Substitutions in a nanobody modelled against a Lactobacillaceae UPF0398 protein

Target, UPF0398 protein FD06_GL000141: MNRIWITGYRNYELGIFKNDDAKVKIIKQIIKRKILEYVEDGLEWVISGGNLGVEQWASEVVCDLKNNYEDQMIKNAIILPFEDFGNAWKENNKENLFKLLNEADFHLSLSQDGYKSPIQFKNYQKFMLKHTDKALLIYDSEHLGKSQYDLNKIIEYNKQNPSYDYEIIDFYELQELANEIQYKEY

Starting nanobody: QVQLVESGGGLVQAGGSLRLSCAASRRSSSIILMAWFRQAPGKEREFVAKIYWSIGDTTYGDSVKGRFTISRDKGKNTVYLQMDSLKPEDTAVYYCAAVFLDEEDYYGDDGLYWGQGTQVTVSS

A model of the two together, with the target as the first chain:
């Protein structure tokens, strides 16, 4: 397994409205733990989208790993469904996306046009499935969110391609991992 | 296309109570969550409370825990904010916000829909 698609909740779907919310640190530590586990199995690329939340946090985790560990060879790619993705966001969110794109090892907009229709998101999902070996999804079916569309496509793809693996971290598992972090002593 | 209509703001004395309402134009099956924010003059918009629409889980900002209660009526697509033990520092414009699940909806404003706001003034 060489390339992983990481996706999941947007920050606002988790009720996270501040950049320094403590839940962000915990979720990024969980993503980091998973990436390091996969690196031991041959992971070279983390591939994510540009959406606020899990997609951007995954890119940030890879950048942090590369900066803090001299022998980390992990790379990140950011794939956008269309050229002007995020242009209608608030200024600070546009600036954060631009920073992440500049720091990424690779980025690509799939459509040269701006947003025209939902087919652009479906084409994005097809691209992500075809260019990765596994998906990691931070999502819980009891708390409906936009990444339900990603989960549906991943399940459908796995049925047709049984070698394509995926892992879901739900709120129960997030809580267990958060508790483990909290119980660690100085 | 989506409209959020707040009501229930006004002037109230410290220690008093007030109830805000916000009705959404969409059916509840498409709502992921609704939330309340507030903004005092010269300050940044502050998170107050949220409720996940389907299961009813709630979260509160630290400054309002124990005094404010968020609730919803799924049949009316309406969220409420019950504000008890009001303080002068609760004076602000209160905004309703919502997140919808819609495959065809590309949010221009970070995925949140906003109401116009309702003024709450707490006098000493």
């Amino acid at each position: 397994m060489n390339r992983i698609w990481i996706t999941g909740y947007r920050n606002y779907e988790l009720g996270i409205f501040k950049n320094d919310d403590a839940k962000v640190k915990i979720i990024k530590q969980i993503i980091k733990r998973k990436i390091l586990e996969y690196v031991e199995d041959g992971l070279e690329w983390v591939i994510s989208g540009g959406n606020l939340g899990v997609e951007q946090w995954a890119s940030e985790v890879v950048c942090d790993l590369k900066n803090n560990y001299e022998d980390q060879m992990i790379k990140n790619a950011i794939i956008l469904p269309f050229e002007d993705f995020g242009n209608a966001w608030k200024e600070n969110n546009k600036e954060n996306l631009f920073k992440l794109l500049n720091e990424a090892d690779f980025h690509l907009s799939l459509s040269q046009d701006g947003y025209k229709s939902p087919i652009q998101f479906k084409n994005y999902q097809k691209f992500m499935l075809k260019h990765t070996d596994k998906a990691l999804l931070i999502y819980d079916s009891e708390h409906l969110g936009k990444s339900q569309y990603d989960l549906n496509k991943i399940i459908e793809y796995n049925k047709q391609n049984p070698s394509y693996d995926y892992e879901i971290i739900d709120f129960y598992e997030l809580q267990e991992l958060a508790n483990e972090i909290q119980y660690k002593e100085y | 296309q989506v409209q959020l209509v707040e009501s229930g703001g006004g002037l109230v004395q410290a220690g008093g109570s007030l109830r805000l309402s916000c009705a959404a134009s969409r059916r509840s099956s498409s709502i992921i969550l609704m939330a309340w924010f507030r903004q005092a003059p010269g300050k940044e918009r502050e998170f107050v409370a949220k409720i996940y629409w389907s299961i009813g889980d709630t979260t509160y900002g630290d400054s309002v825990k124990g005094r404010f209660t968020i609730s919803r009526d799924k049949g009316k697509n309406t969220v409420y904010l019950q504000m008890d033990s009001l303080k002068p520092e609760d004076t602000a414009v209160y905004y309703c916000a919502a997140v919808f699940l819609d495959e065809e909806d590309y949010y221009g404003d970070d995925g949140l829909y906003w109401g116009q706001g309702t003024q709450v003034t707490v006098s000493s």

The site combined the target's stretch from Arg10 to Phe17 with regions around Lys90, Tyr115 and His143 to Tyr149. The nanobody met it through all three CDR loops and its framework residues Phe37 and Phe47. Numbering is sequential along each chain, not an antibody scheme.

No binding was measured, and all structures and outcomes came from prediction. Each round modified the best design so far, called the reference.

In round one, tyrosine 52 to phenylalanine and glutamate 104 to tyrosine were predicted to strengthen binding, giving a new reference. In CDR2, position 52 traded a hydrogen bond to the target's Glu13 backbone and contact with its His143 for packing on its Leu14. In CDR3, Tyr104 lost a backbone bond to target Tyr115 but spread from Pro118 onto Phe121 and Lys122. Better nonpolar packing at either position could explain the gain.

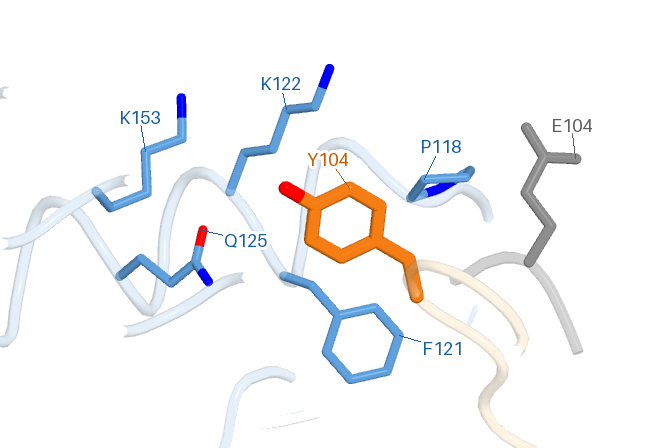
Glutamate 104 to tyrosine beside target Pro118, Phe121 and Lys122, with the old side chain gray, the new orange and the target blue. The close-ups each come from a single predicted structure, whose polar contacts are dashed; a bond that most other predictions lack is treated as absent in the text.

With tyrosine 107 to methionine in CDR3, predicted binding seemed level with the reference, which stayed. The tyrosine had no steady contact and the methionine only grazed target Ala88 and Trp89, so little was at stake.

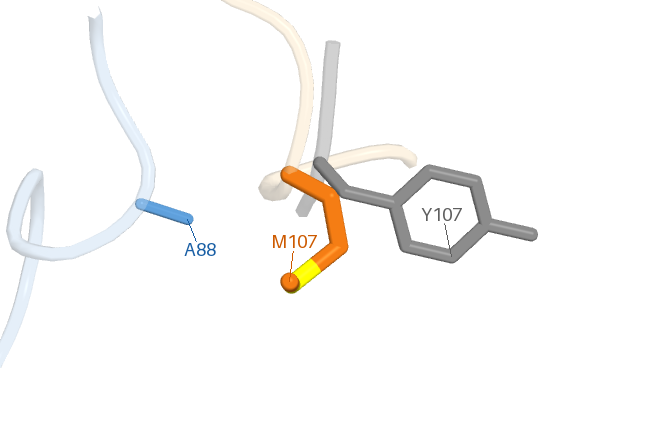
Tyrosine 107 to methionine near target Ala88.

Serine 30 to arginine with leucine 33 to asparagine made a weaker predicted binder. Both CDR1 positions were peripheral: 30 still brushed target Leu144, while 33 kept only Glu13 of its light target contacts. The cost may have been indirect, since binder Lys50 lost its hydrogen bond to the target's Gly15 backbone.

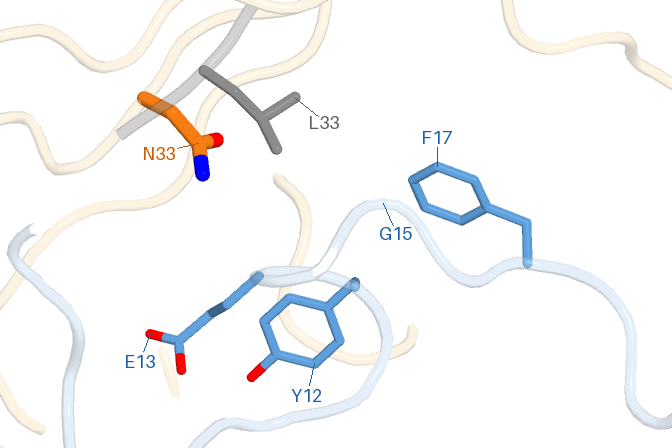
Leucine 33 to asparagine near target Tyr12, Glu13, Gly15 and Phe17.

Tyrosine 104 to proline, tyrosine 107 to methionine and glycine 108 to valine together seemed to help modelled binding greatly, and became the reference. Pro104 gave up the tyrosine's packing, while Met107 and Val108 merely skimmed target Ala88 and Trp89. Binder Leu101 and Glu103, however, gained backbone bonds to target Lys146 as binder Asp102 lost one. Adding proline and removing glycine both restrict a backbone, so CDR3 may have settled into a better shape.

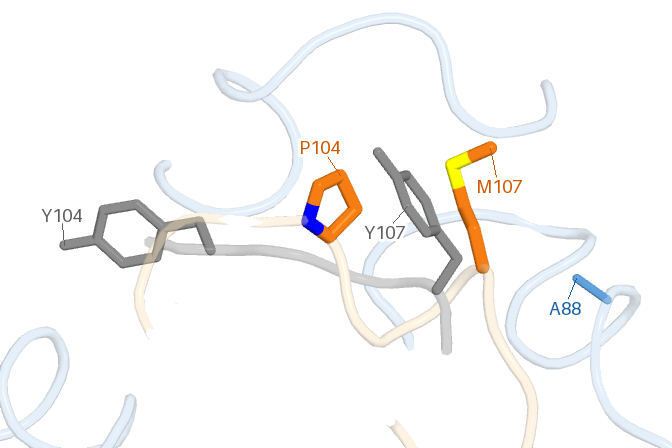
Tyrosine 104 to proline and tyrosine 107 to methionine, with target Ala88.

Next, leucine 101 to serine and aspartate 105 to leucine were predicted to weaken binding sharply. Ser101 kept the backbone bond to target Lys146, but its packing shifted from Gly145 and Lys146 to Leu144. Asp105 had formed a salt bridge with target Arg10 and a hydrogen bond with target Tyr12. Leucine can make neither, and lay against the target's Pro118 and Phe121 instead.

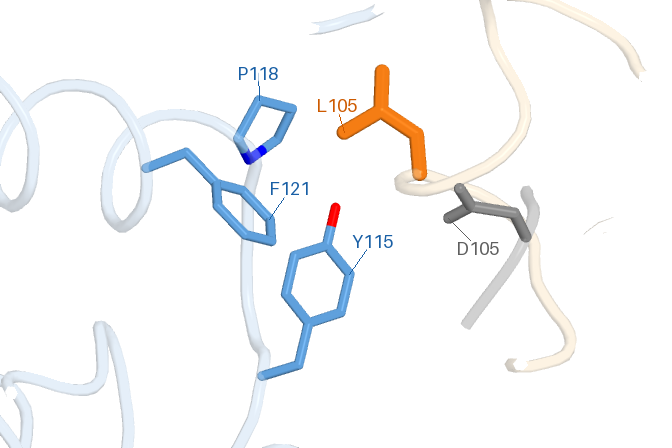
Aspartate 105 to leucine with target Tyr115, Pro118 and Phe121.

For aspartate 105 to arginine with tyrosine 106 to phenylalanine, computed binding fell far below the reference. Arg105 found no steady partner, plausibly repelled by target Arg10. Tyr106 had nestled among the target's Phe82, Phe85, Tyr115 and Phe121, hydrogen bonding to Tyr115. Phe106, lacking the hydroxyl, left that aromatic cluster and only brushed target Lys146.

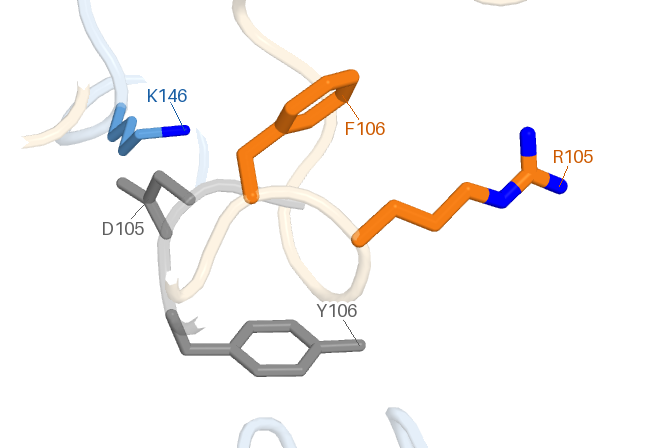
Tyrosine 106 to phenylalanine and aspartate 105 to arginine, with target Lys146.

Phenylalanine 100 to tyrosine, in CDR3, gave a much weaker predicted binder. A glancing contact with target Lys146 became a backbone hydrogen bond, which hardly explains a loss. The added hydroxyl may have disturbed the loop, because binder Val99 came off target Glu13 and binder Tyr106 lost its bond to target Tyr115.

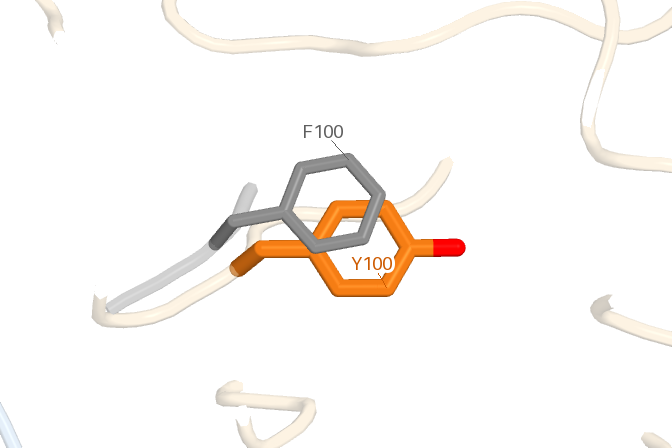
Phenylalanine 100 to tyrosine, with no target residue close enough to draw.

Isoleucine 32 to arginine and tyrosine 106 to methionine seemed to hurt modelled binding badly. In CDR1, Arg32 replaced packing on target Glu13 with a bond to its backbone and reached target His143. Met106 held no steady contact, suggesting that a flexible chain was a poor substitute for the phenol ring in the aromatic cluster.

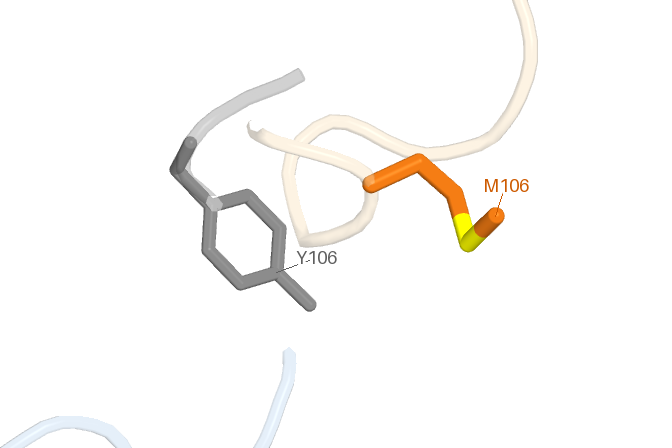
Tyrosine 106 to methionine, with no target residue within drawing range.

Phenylalanine 52 to tyrosine plus aspartate 105 to serine was predicted to weaken binding considerably. Tyr52 added hydrogen bonds to the target backbone at Glu13 and Leu14, and Ser105 bonded to target Tyr12 and Asn51. The salt bridge to target Arg10 was gone, though, and neutral hydrogen bonds may not have made up for it.

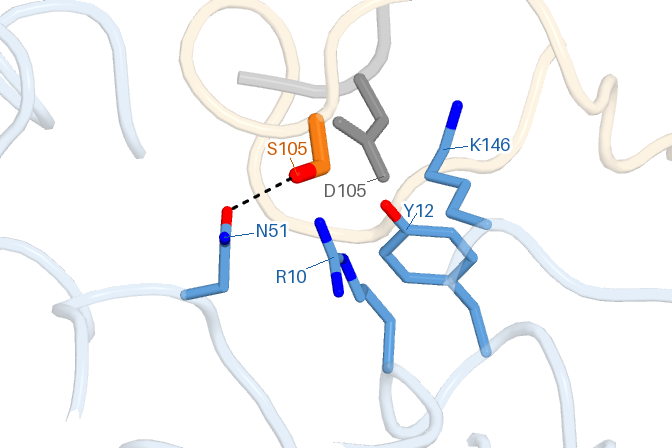
Aspartate 105 to serine among target Arg10, Tyr12, Asn51 and Lys146.

With phenylalanine 52 to histidine, aspartate 110 to glutamate and leucine 112 to tryptophan, predicted binding looked far lower. His52 left target Leu14 and bonded to the target's Leu144 backbone. In CDR3, Glu110 kept a bond to target Asn93 but, despite its charge, lost the salt bridge to target Lys90. Trp112 added target Tyr12 to the existing Phe17 contact. Any of the three could have been responsible.

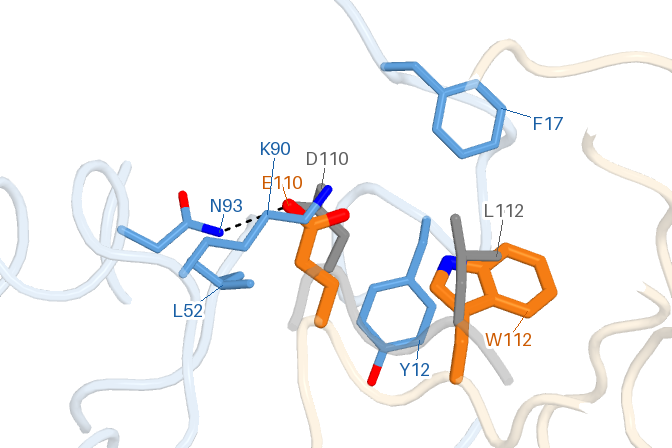
Aspartate 110 to glutamate and leucine 112 to tryptophan near target Tyr12, Phe17, Lys90 and Asn93.

Phenylalanine 52 to tyrosine with leucine 112 to tyrosine also produced a much weaker predicted binder. The tyrosines bonded to the target backbone at Glu13 and Tyr12 respectively, but position 52 came off target Leu14. As in the previous round, binder Lys50 lost target Gly15 and binder Ile32 slid toward target Leu144, hinting that these replacements displaced the nanobody.

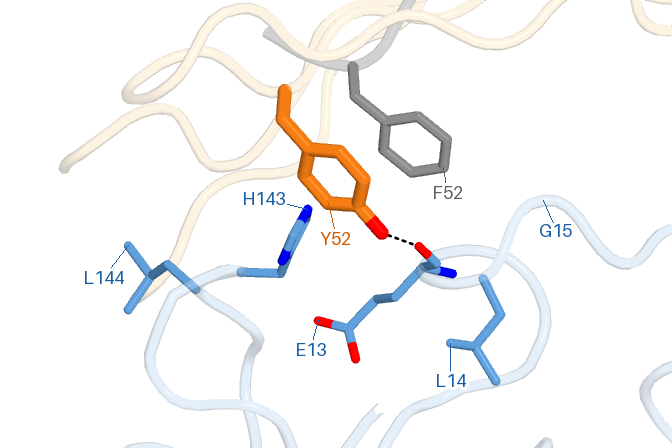
Phenylalanine 52 to tyrosine beside target Glu13, Leu14, Gly15, His143 and Leu144.

Aspartate 109 to glutamate, in CDR3, seemed to help modelled binding and became the reference. Asp109 had made a salt bridge to target Lys90, bonded to its backbone and to target Asn93, and packed on target Trp89. Glu109 simply packed on Lys90 and paired with it backbone to backbone. That pairing may have seated the loop better, but the sparser contacts do not clearly explain the gain.

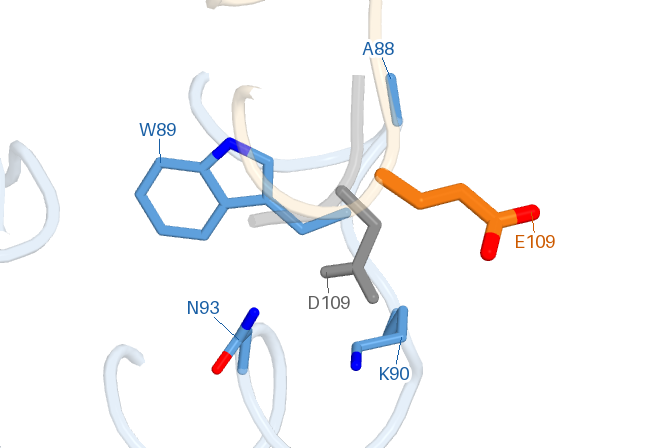
Aspartate 109 to glutamate beside target Ala88, Trp89, Lys90 and Asn93.

Phenylalanine 100 to leucine, leucine 101 to methionine and tyrosine 106 to aspartate were predicted to weaken binding severely. Leu100 still just grazed target Lys146, while Met101 spread toward target Gln148 and Tyr149 but lost the backbone bond to Lys146. Asp106 abandoned target Tyr115 and Phe121 for a salt bridge with Lys146, probably a poor exchange for aromatic packing.

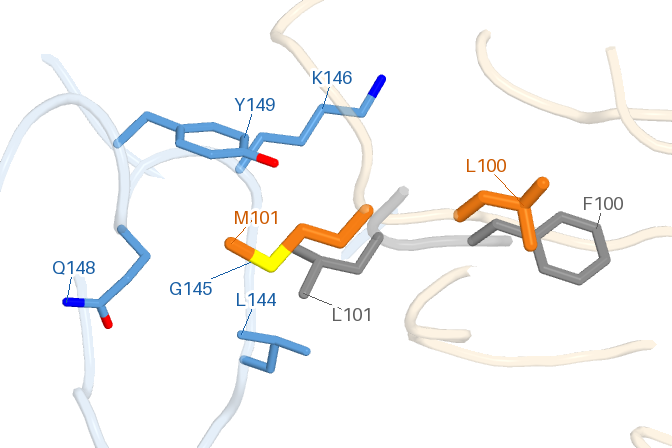
Leucine 101 to methionine and phenylalanine 100 to leucine near target Leu144, Gly145, Lys146, Gln148 and Tyr149.

For valine 108 to tyrosine with aspartate 110 to isoleucine, expected binding was far below the reference. Tyr108, like the valine, made only faint contact with target Trp89. Uncharged Ile110 lost the salt bridge to target Lys90 and just skimmed target Tyr12 and Asn93, making it the likelier cause.

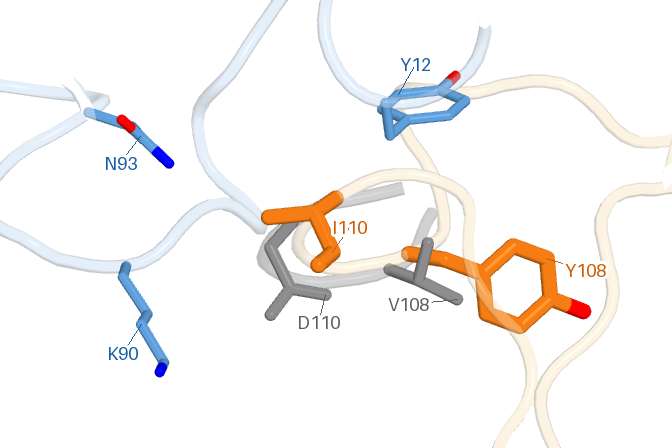
Valine 108 to tyrosine and aspartate 110 to isoleucine, with target Tyr12, Lys90 and Asn93.

Aspartate 110 to alanine with glycine 111 to tyrosine gave a far weaker predicted binder, whose placement was too uncertain to read contacts from. Alanine cannot pair with target Lys90, and a ring may not fit where glycine had lightly touched target Tyr12.

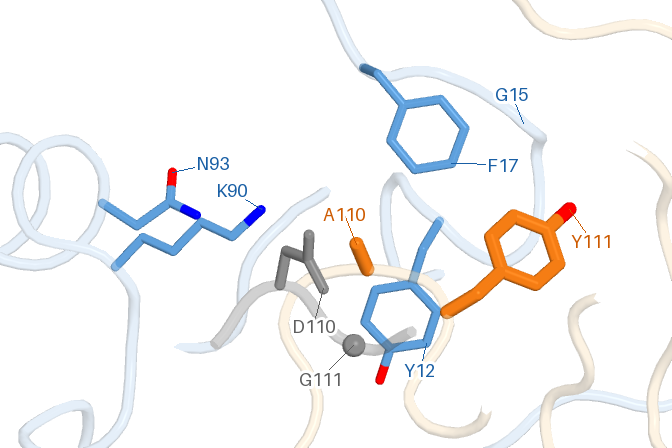
Aspartate 110 to alanine and glycine 111 to tyrosine, with target Tyr12, Gly15, Phe17, Lys90 and Asn93.

Methionine 107 to tyrosine, valine 108 to glycine and glutamate 109 to aspartate, all reversions, seemed to hurt modelled binding greatly. Positions 107 and 108 had little contact either way, but Asp109 lost the backbone pairing with target Lys90, and binder Tyr106 lost its bond to target Tyr115. Pro104 was still present, so it apparently could not sustain the earlier gains without these neighbors.

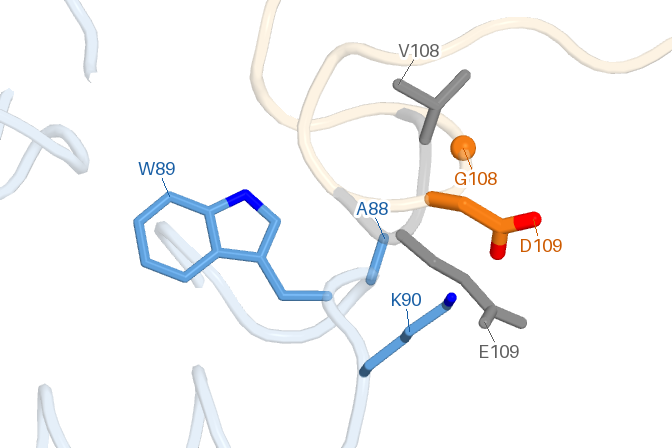
Glutamate 109 to aspartate and valine 108 to glycine near target Ala88, Trp89 and Lys90.

The best design came from round twelve and carried Phe52, Pro104, Met107, Val108 and Glu109. It had a confidently modelled interface and was predicted to bind far better than the start.

Final nanobody: QVQLVESGGGLVQAGGSLRLSCAASRRSSSIILMAWFRQAPGKEREFVAKIFWSIGDTTYGDSVKGRFTISRDKGKNTVYLQMDSLKPEDTAVYYCAAVFLDEPDYMVEDGLYWGQGTQVTVSS

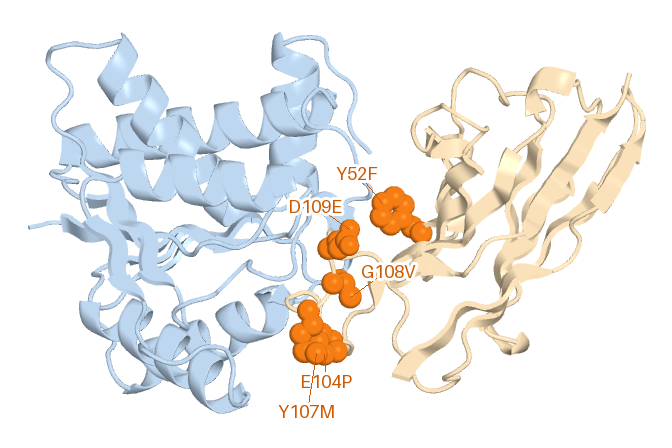
The final complex, target pale blue and binder pale orange, with side chains that differ from the start as orange spheres.

For this target, the predictions favor a CDR3 with aspartate at 105 for target Arg10 and Tyr12, tyrosine at 106 for target Tyr115 and Phe121, and aspartate at 110 for target Lys90. They also favor nonpolar packing from binder Phe52 on target Leu14 and His143, Leu101 on target Gly145 and Lys146, and Leu112 with framework Phe37 and Phe47 on target Phe17. These preferences are inferred, since the positions were changed only in combination or, for the framework, not at all.

The evidence from single substitutions favors phenylalanine over tyrosine at 100 and glutamate over aspartate at 109. Pro104, Met107 and Val108 are best kept as a group, probably for loop shape. The predictions argue against removing the acids at 105 and 110, replacing Tyr106, or putting polar rings at 52 and bulky rings at 111 or 112, even when doing so creates new hydrogen bonds.